A lysine on one helix of the target, a bacterial helix-turn-helix transcriptional regulator, meets the starting antibody Fv in several ways at once: through its charge, its backbone and the packing surface of its side chain. Every structure and every effect on binding described here is a computational prediction, not a measurement.

Target sequence: MPDETGHPALDEMELGAMFAALADPLRRQVVLTLAASQDTVRHCSAFDLPVTKATRTHHFRVLRESGLIRQVDCGNARTNRLRWDDLRARFPDLVALLQAEAEAQAAHGTREGAARPDPEATRI

Starting Fv: VH: EVQLVQSGAEVKKPGSSVKVSCKASGGSLRIHLISWVRQAPGQGLEWMGVIEPLDGIRNYAQKFQGRVTITADESTSTAYMELSSLRSEDTAVYYCARLGYDASTDRYEDYWGQGTLVTVSS VL: NFMLTQPHSVSESPGKTVTISCTRSSGSIDDSYDQWYQQRPGSAPTTVIYDDSNRPSGVPDRFSGSIDSSSNSASLTISGLKTEDEADYYCQSFDASLFTQVFGGGTKLTVL

Folding the sequences together gives this model.
Amino acid sequence: MPDETGHPALDEMELGAMFAALADPLRRQVVLTLAASQDTVRHCSAFDLPVTKATRTHHFRVLRESGLIRQVDCGNARTNRLRWDDLRARFPDLVALLQAEAEAQAAHGTREGAARPDPEATRI
Amino acid sequence: EVQLVQSGAEVKKPGSSVKVSCKASGGSLRIHLISWVRQAPGQGLEWMGVIEPLDGIRNYAQKFQGRVTITADESTSTAYMELSSLRSEDTAVYYCARLGYDASTDRYEDYWGQGTLVTVSS
Amino acid sequence: NFMLTQPHSVSESPGKTVTISCTRSSGSIDDSYDQWYQQRPGSAPTTVIYDDSNRPSGVPDRFSGSIDSSSNSASLTISGLKTEDEADYYCQSFDASLFTQVFGGGTKLTVL
């Protein structure tokens, strides 16, 4: 049974719910963005999602209830991070998959951002 | 029903510290954000900071960084706000609050302590 | 790292409608969900609007909240004013860059 904030306990986390949450491409993008940013806490608006504010809130609720993220409700803001320690404890292969996919996206983005001759922009 | 009961009024000298307590009855503090807000006489509300004991989250307003420490004792369901290096402009009513959506009740929850007057005078 | 500006006071007659503005000085009002508090003299504040436009249980439906992205502002609208609505009203927004909260300066509503 989820707690008062809508987070499943460690032993209530279910793989099927996580796959259902990750099936949506926008929710998957949120998770991979968090995975690339190691231990980063991000406000919901920090993700560039092409949806209404209400739909954005729904997506994060689904992620929270799946057990993939820890959401903190500050009264008028919600911040998000991956439940890495809990996920490692219950689903280490899922963690490995998410990390590999996030690294693959970062490598692709780095390759596409190849520098051009600009003294400030090409300073290594 | 959750009630937040704060410690009593205090009179302090400049340069000293104050520690205000906020005890929750009817529930645990462990999984909830507890915010601290103050209000100087005749002035508006000023957010000081927040604690979430489960994950160890603490955030303070920049104005109070270095002077405020917010802590919690889960065994007594009590949160604390300590403000050091007190000045006369720190004279205010200090509130604790537990605000946010509660999935177990499917309602927005709005609990405030009764306020604690701290007077800083020579 | 931004300010929320509210009018210092507003007044209106019972039965009428008042709107209290809350203008954000930098960054987008859409970066967080705005919240509104009512504070009667001698009392702690209470939430009248959360998540921009939602009312907690027990708050009358004559209280409404809205957002205007073009003016970078939030508004609290109270229709059918009653003398019991006389109070101070505060808006609040989240500062995502500092992970902190910001209150507006407050608006004293007088019902004459």
């Amino acid at each position: 049974m989820p707690d008062e904030t809508g987070h499943p306990a460690l032993d209530e986390m279910e793989l099927g719910a996580m796959f259902a949450a990750l099936a949506d491409p926008l929710r998957r993008q949120v998770v991979l963005t968090l995975a690339a940013s190691q231990d980063t806490v991000r406000h919901c608006s920090a993700f560039d999602l092409p949806v209404t504010k209400a739909t954005r809130t729904h997506h994060f609720r689904v992620l929270r209830e799946s057990g993939l993220i820890r959401q903190v409700d500050c009264g008028n803001a919600r911040t998000n991070r991956l439940r890495w320690d809990d996920l490692r404890a219950r689903f280490p292969d899922l963690v490995a998959l998410l990390q590999a996919e996030a690294e693959a996206q970062a490598a692709h983005g780095t390759r596409e951002g190849a520098a051009r001759p600009d003294p400030e922009a090409t300073r290594i | 029903e959750v009630q937040l009961v704060q410690s009593g009024a205090e009179v302090k000298k400049p340069g000293s510290s104050v520690k205000v307590s906020c005890k929750a009855s009817g529930g645990s503090l462990r999984i909830h954000l507890i915010s601290w807000v103050r209000q100087a006489p005749g002035q508006g509300l000023e957010w000081m900071g927040v604690i979430e004991p489960l994950d160890g989250i603490r955030n303070y307003a920049q104005k109070f960084q270095g002077r405020v420490t917010i802590t919690a004792d889960e065994s007594t369901s009590t949160a604390y706000m300590e403000l050091s290096s007190l000045r006369s402009e720190d004279t205010a009513v200090y509130y604790c609050a537990r605000l946010g959506y509660d999935a177990s009740t499917d309602r927005y929850e709005d609990y405030w302590g009764q306020g604690t007057l701290v007077t800083v005078s020579s | 790292n931004f300010m929320l500006t509210q009018p210092h006071s507003v007044s209106e007659s019972p039965g009428k409608t008042v709107t209290i503005s809350c203008t954000r000085s930098s960054g987008s009002i859409d970066d967080s969900y705005d919240q509104w508090y009512q504070q009667r003299p001698g009392s702690a504040p209470t939430t009248v609007i959360y998540d921009d436009s939602n009312r907690p249980s027990g708050v009358p439906d004559r209280f409404s909240g809205s957002i205007d992205s073009s003016s970078n502002s939030a508004s609290l609208t109270i229709s059918g004013l009653k003398t019991e609505d006389e109070a101070d009203y505060y808006c609040q927004s989240f500062d995502a860059s500092l992970f902190t909260q910001v209150f507006g300066g407050g608006t004293k509503l007088t019902v004459l």

That lysine is K53. Target residues carry no prefix, while the antibody's are marked H: (heavy chain) or L: (light chain) and numbered sequentially along each chain. Each design modifies the working design, the best so far, which is initially the starting Fv.

## Design 1: L:Y50F

The framework residue L:Y50 only grazes G75. The sequence containing L:Y50F is predicted to bind about as tightly as before, and the change is not kept. The phenylalanine makes no lasting contact, which suggests that the missing hydroxyl contributes little.

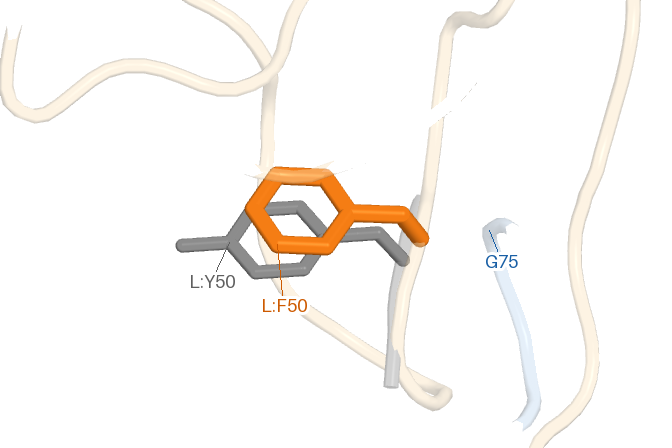
L:Y50F near G75, with the old side chain gray, the new one orange and the target blue. Dashes in these pictures mark polar contacts in a single prediction; the text counts only contacts that most of the models share.

## Design 2: H:I31V

H:I31, in CDR-H1, rests against E4. Variant H:I31V gives roughly equal predicted affinity, so isoleucine stays. The shorter valine only brushes E4, T5 and R70, and L:Q35 loses its hydrogen bond to the N76 backbone. Neither loss appears decisive.

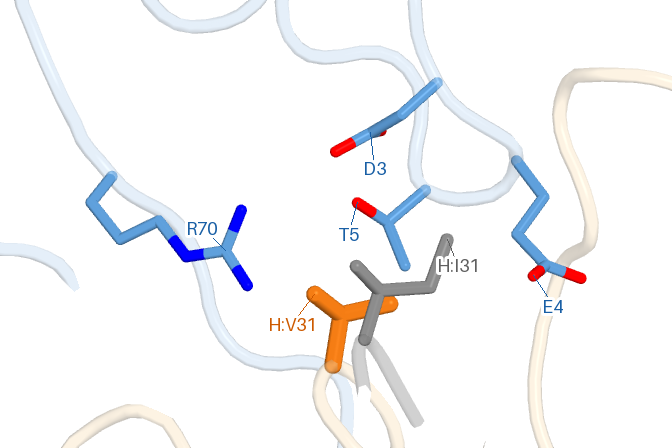
H:I31V with D3, E4, T5 and R70.

## Design 3: L:D52I

L:D52, in CDR-L2, forms a salt bridge with K53. Computed against the working design, L:D52I is strongly negative for binding and is dropped. The variant cannot be placed reliably on the target, so its contacts are unknown. A likely cause is that isoleucine offers the lysine hydrocarbon in place of a countercharge.

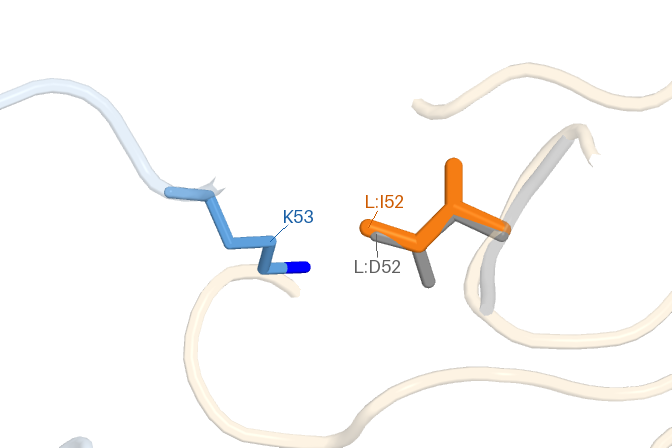
L:D52I with K53, overlaid on the working design's pose.

## Design 4: H:L33E

H:L33, in CDR-H1, lies against V72 and C74. The sequence containing H:L33E is predicted to bind more loosely, and leucine stays. No dependable binding arrangement emerges. Glutamate would probably have to shed water beside these largely nonpolar residues, with little in return.

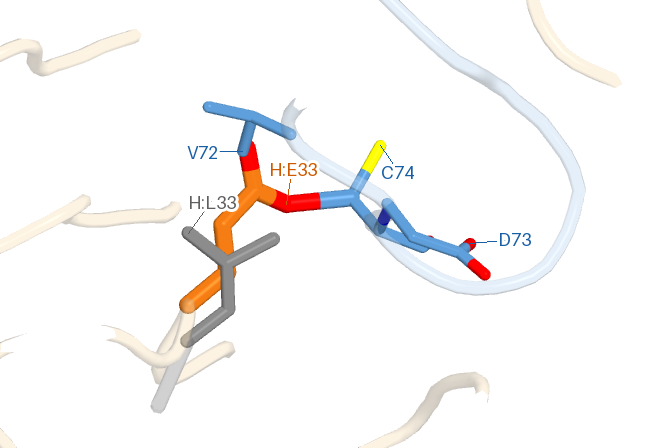
H:L33E with V72, D73 and C74.

## Design 5: L:S32E

L:S32, in CDR-L1, hydrogen-bonds to K53 through its own backbone. Variant L:S32E brings a gain in predicted affinity and becomes the working design. Glutamate keeps that bond and adds one to S45, probably thanks to its longer reach. Nearby, the L:D31 backbone switches its hydrogen bond from S45 to R56, and L:F99 settles against H43.

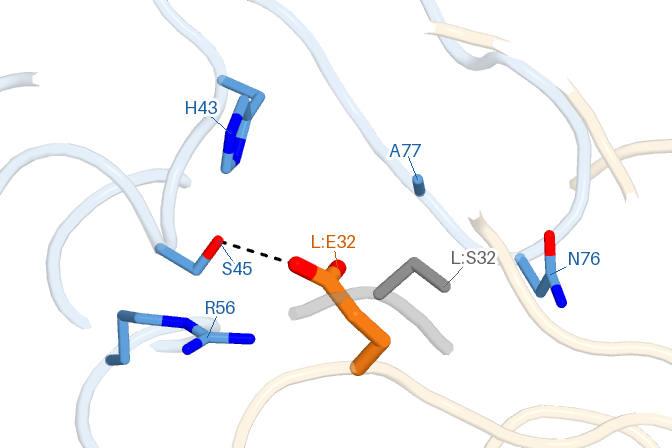
L:S32E with H43, S45, R56, N76 and A77.

## Design 6: H:S104K + L:D30E

H:S104, in CDR-H3, sits against E4, while L:D30, in CDR-L1, just reaches K53. The computed outcome of H:S104K + L:D30E is essentially flat, and neither change is kept. The lysine lies along D3 and E4 without forming a salt bridge, and the glutamate still only skims K53. Opposite charges may offer little when so loosely paired.

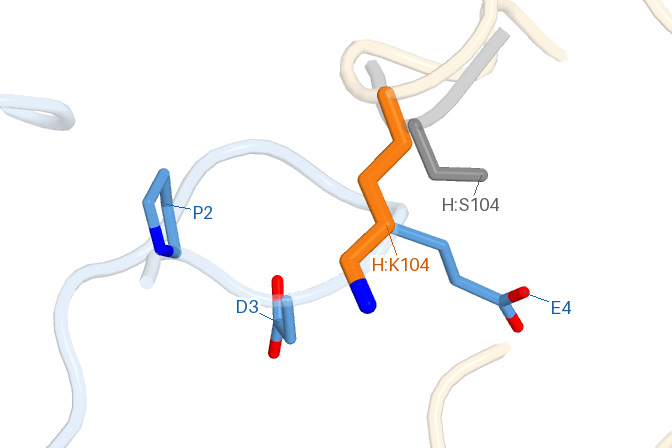
H:S104K with P2, D3 and E4.

## Design 7: H:G100Y

H:G100, in CDR-H3, makes only glancing contact with D73. The sequence containing H:G100Y is predicted to bind more tightly and becomes the working design.

The tyrosine packs against E4 and hydrogen-bonds to its backbone. Elsewhere, H:D106 gains a salt bridge with R61, H:Y108 a hydrogen bond to D73, and H:D55 contact with V72. In exchange, H:I31 stops packing against E4, and the hydrogen bonds from H:H32 to E4 and from the H:Y101 backbone to D73 disappear. The benefit may come from both filling space and reseating the loop.

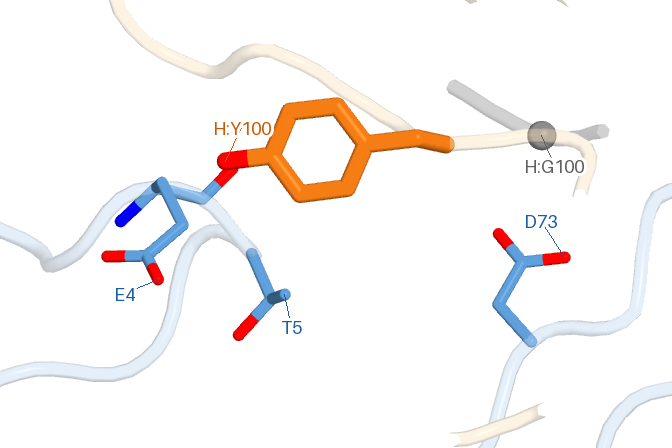
H:G100Y with E4, T5 and D73.

## Design 8: L:D30P

L:D30 has only marginal contact with K53. Variant L:D30P shows a large loss of predicted affinity and is discarded. It has no reliable placement, and so faint a contact hardly explains the loss. Proline restricts the backbone and removes an amide hydrogen, which may distort the stretch of CDR-L1 that holds K53.

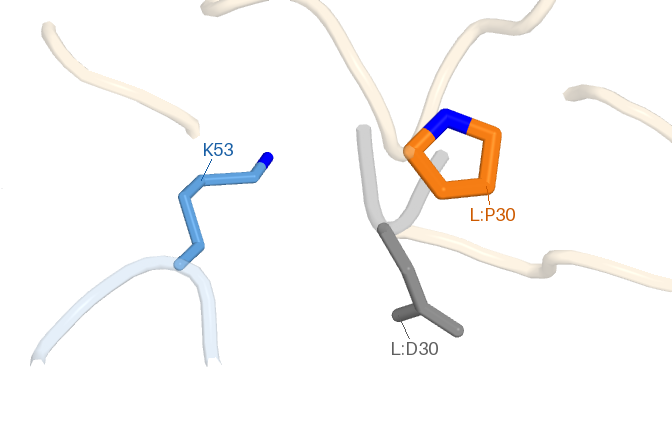
L:D30P with K53.

## Design 9: L:E32F

L:E32 hydrogen-bonds to S45 and, through its backbone, to K53. Computed against the working design, L:E32F is strongly unfavorable, so glutamate stays. Phenylalanine keeps the backbone bond and leans on H43, but the S45 bond is gone, as are H:Y108's hydrogen bond and packing with D73. Ring packing seems a poor substitute for a polar partner here.

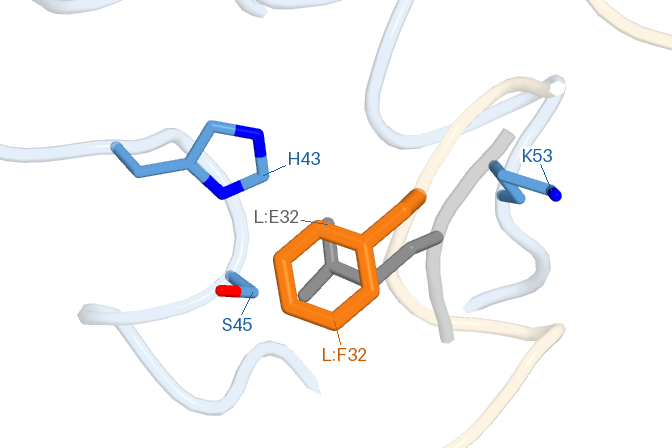
L:E32F with H43, S45 and K53.

## Design 10: H:L33P + L:F99E

H:L33 now rests on V72 and D73, and L:F99, in CDR-L3, on H43 and A121. Variant H:L33P + L:F99E gains predicted affinity, and both changes enter the working design. Proline fits against V72 and C74, glutamate finds no stable partner, and H:D55 leaves V72. A compact nonpolar ring may suit this patch, but the gain cannot be assigned to either change alone.

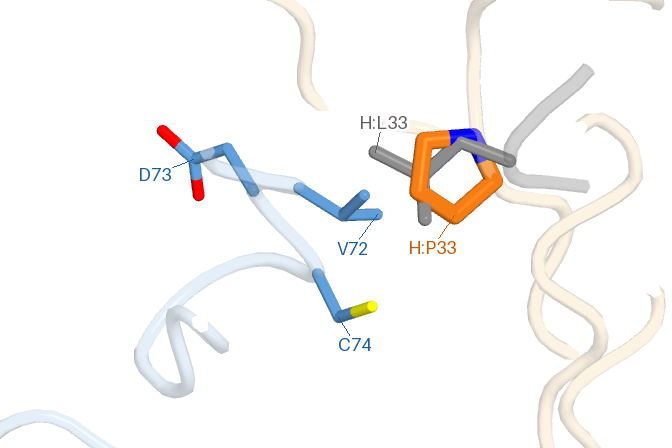
H:L33P with V72, D73 and C74.

## Design 11: L:D51Q + L:F94Q

L:D51, in CDR-L2, forms a salt bridge with R78, and L:F94, in CDR-L3, lies across H43 and A77. The sequence containing L:D51Q + L:F94Q is predicted to bind far more loosely and is set aside. L:Q51 hydrogen-bonds to the G75 backbone, L:Q94 retains only A77, and H:D55 picks up V41. The lost charge pair, the lost ring contact or both could be responsible.

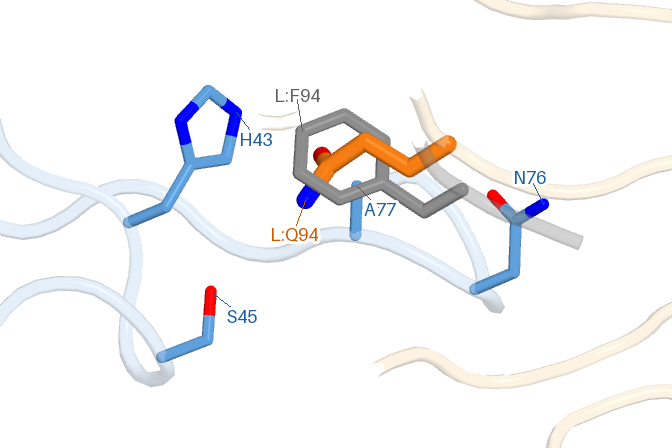
L:F94Q with H43, S45, N76 and A77.

## Design 12: H:Y101R

H:Y101, in CDR-H3, leans on T5. Computed binding for H:Y101R is about level with the working design, which keeps tyrosine. Arginine forms a salt bridge with D73 and a hydrogen bond to the G75 backbone, but presses against the similarly charged R78. The H:D106 bridge to R61, the H:Y108 bond to D73 and H:A103's packing against E4 are lost. Gains and costs apparently cancel.

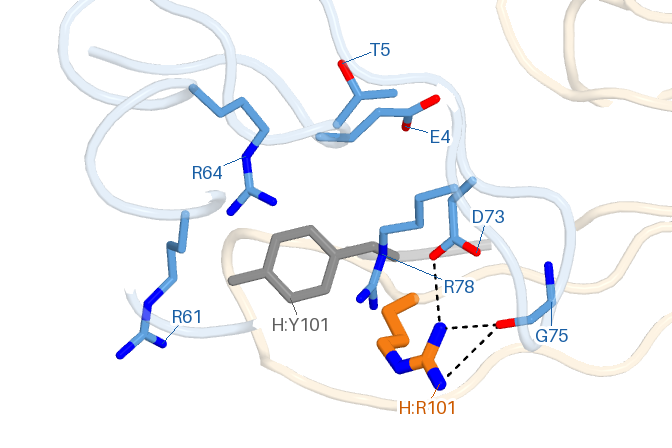
H:Y101R with E4, T5, R61, R64, D73, G75 and R78.

## Design 13: L:Y50L

In the working design, L:Y50 lightly brushes R78. The sequence containing L:Y50L is expected to bind with much the same tightness and is not adopted. Leucine merely grazes G75, suggesting that this peripheral position does not need an aromatic ring.

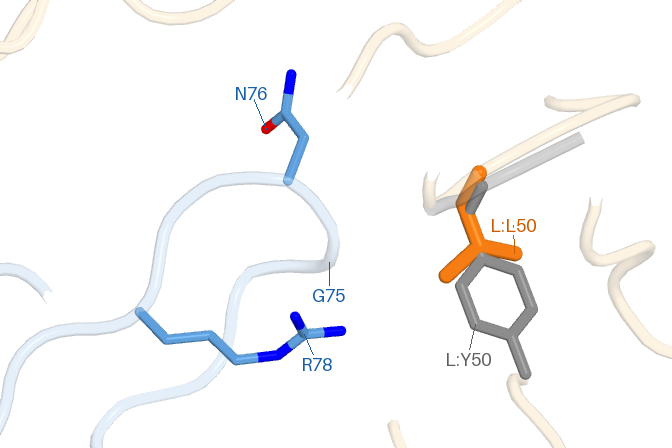
L:Y50L with G75, N76 and R78.

## Design 14: H:P33L + L:Y50D

H:P33 sits against V72 and C74, while L:Y50 scarcely reaches R78. Variant H:P33L + L:Y50D suffers a large loss of predicted affinity, and neither change is kept. Leucine contacts D73 and C74, and aspartate has no persistent partner. H:Y101 gains a hydrogen bond to R64, and H:Y108 packs against R78.

These contacts do not readily explain the loss. Leucine may fit less well than proline, or another acid beside L:D51 and L:D52 may unsettle that loop, but the two effects are not separated.

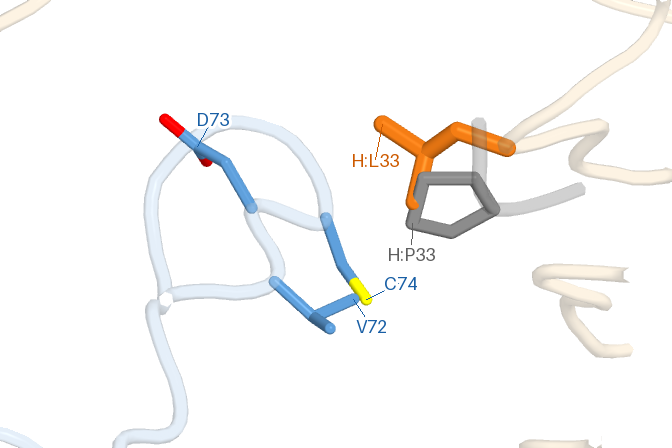
H:P33L with V72, D73 and C74.

## What the target wants

The best sequence overall is design 10, which carries H:L33P + H:G100Y + L:S32E + L:F99E. It is predicted to bind far better than the starting Fv, with a confidently modelled interface.

Final Fv: VH: EVQLVQSGAEVKKPGSSVKVSCKASGGSLRIHPISWVRQAPGQGLEWMGVIEPLDGIRNYAQKFQGRVTITADESTSTAYMELSSLRSEDTAVYYCARLYYDASTDRYEDYWGQGTLVTVSS VL: NFMLTQPHSVSESPGKTVTISCTRSSGSIDDEYDQWYQQRPGSAPTTVIYDDSNRPSGVPDRFSGSIDSSSNSASLTISGLKTEDEADYYCQSFDASLETQVFGGGTKLTVL

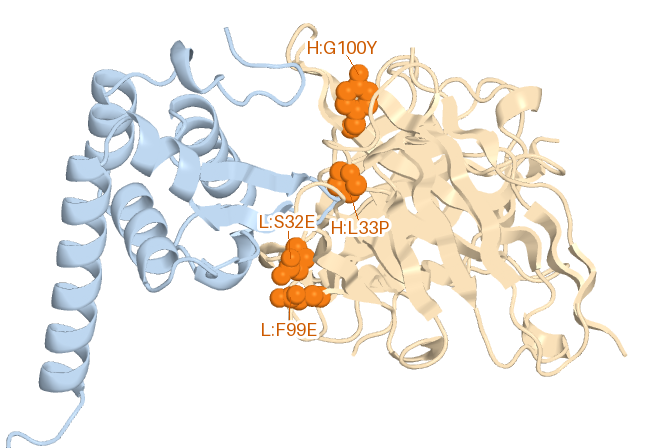
The final complex, with the target pale blue, the antibody pale orange and side chains that differ from the start as orange spheres.

On the light chain, the predictions favor acids with definite partners: L:D52 for K53, L:E32 for S45 and probably L:D51 for R78. Aromatic rings supply packing, with L:Y33 against K53 and N76 and L:F94 against H43 and A77. However, L:Y33 is never varied, and L:D51 and L:F94 are varied only together.

On the heavy chain, they favor tyrosine over glycine at H:100, beside E4, in a loop that also pairs H:D106 with R61 and H:Y108 with D73 and R78. The V72 and C74 patch appears to prefer a nonpolar residue at H:33, which is proline in the best combination.

The predictions argue against an acid on that patch, hydrophobic replacements for L:D52 or L:E32, and proline at L:30, where backbone shape may matter more than contact. Conservative changes at the rim, and a new salt bridge that comes at the expense of existing bonds, leave predicted binding about where it is.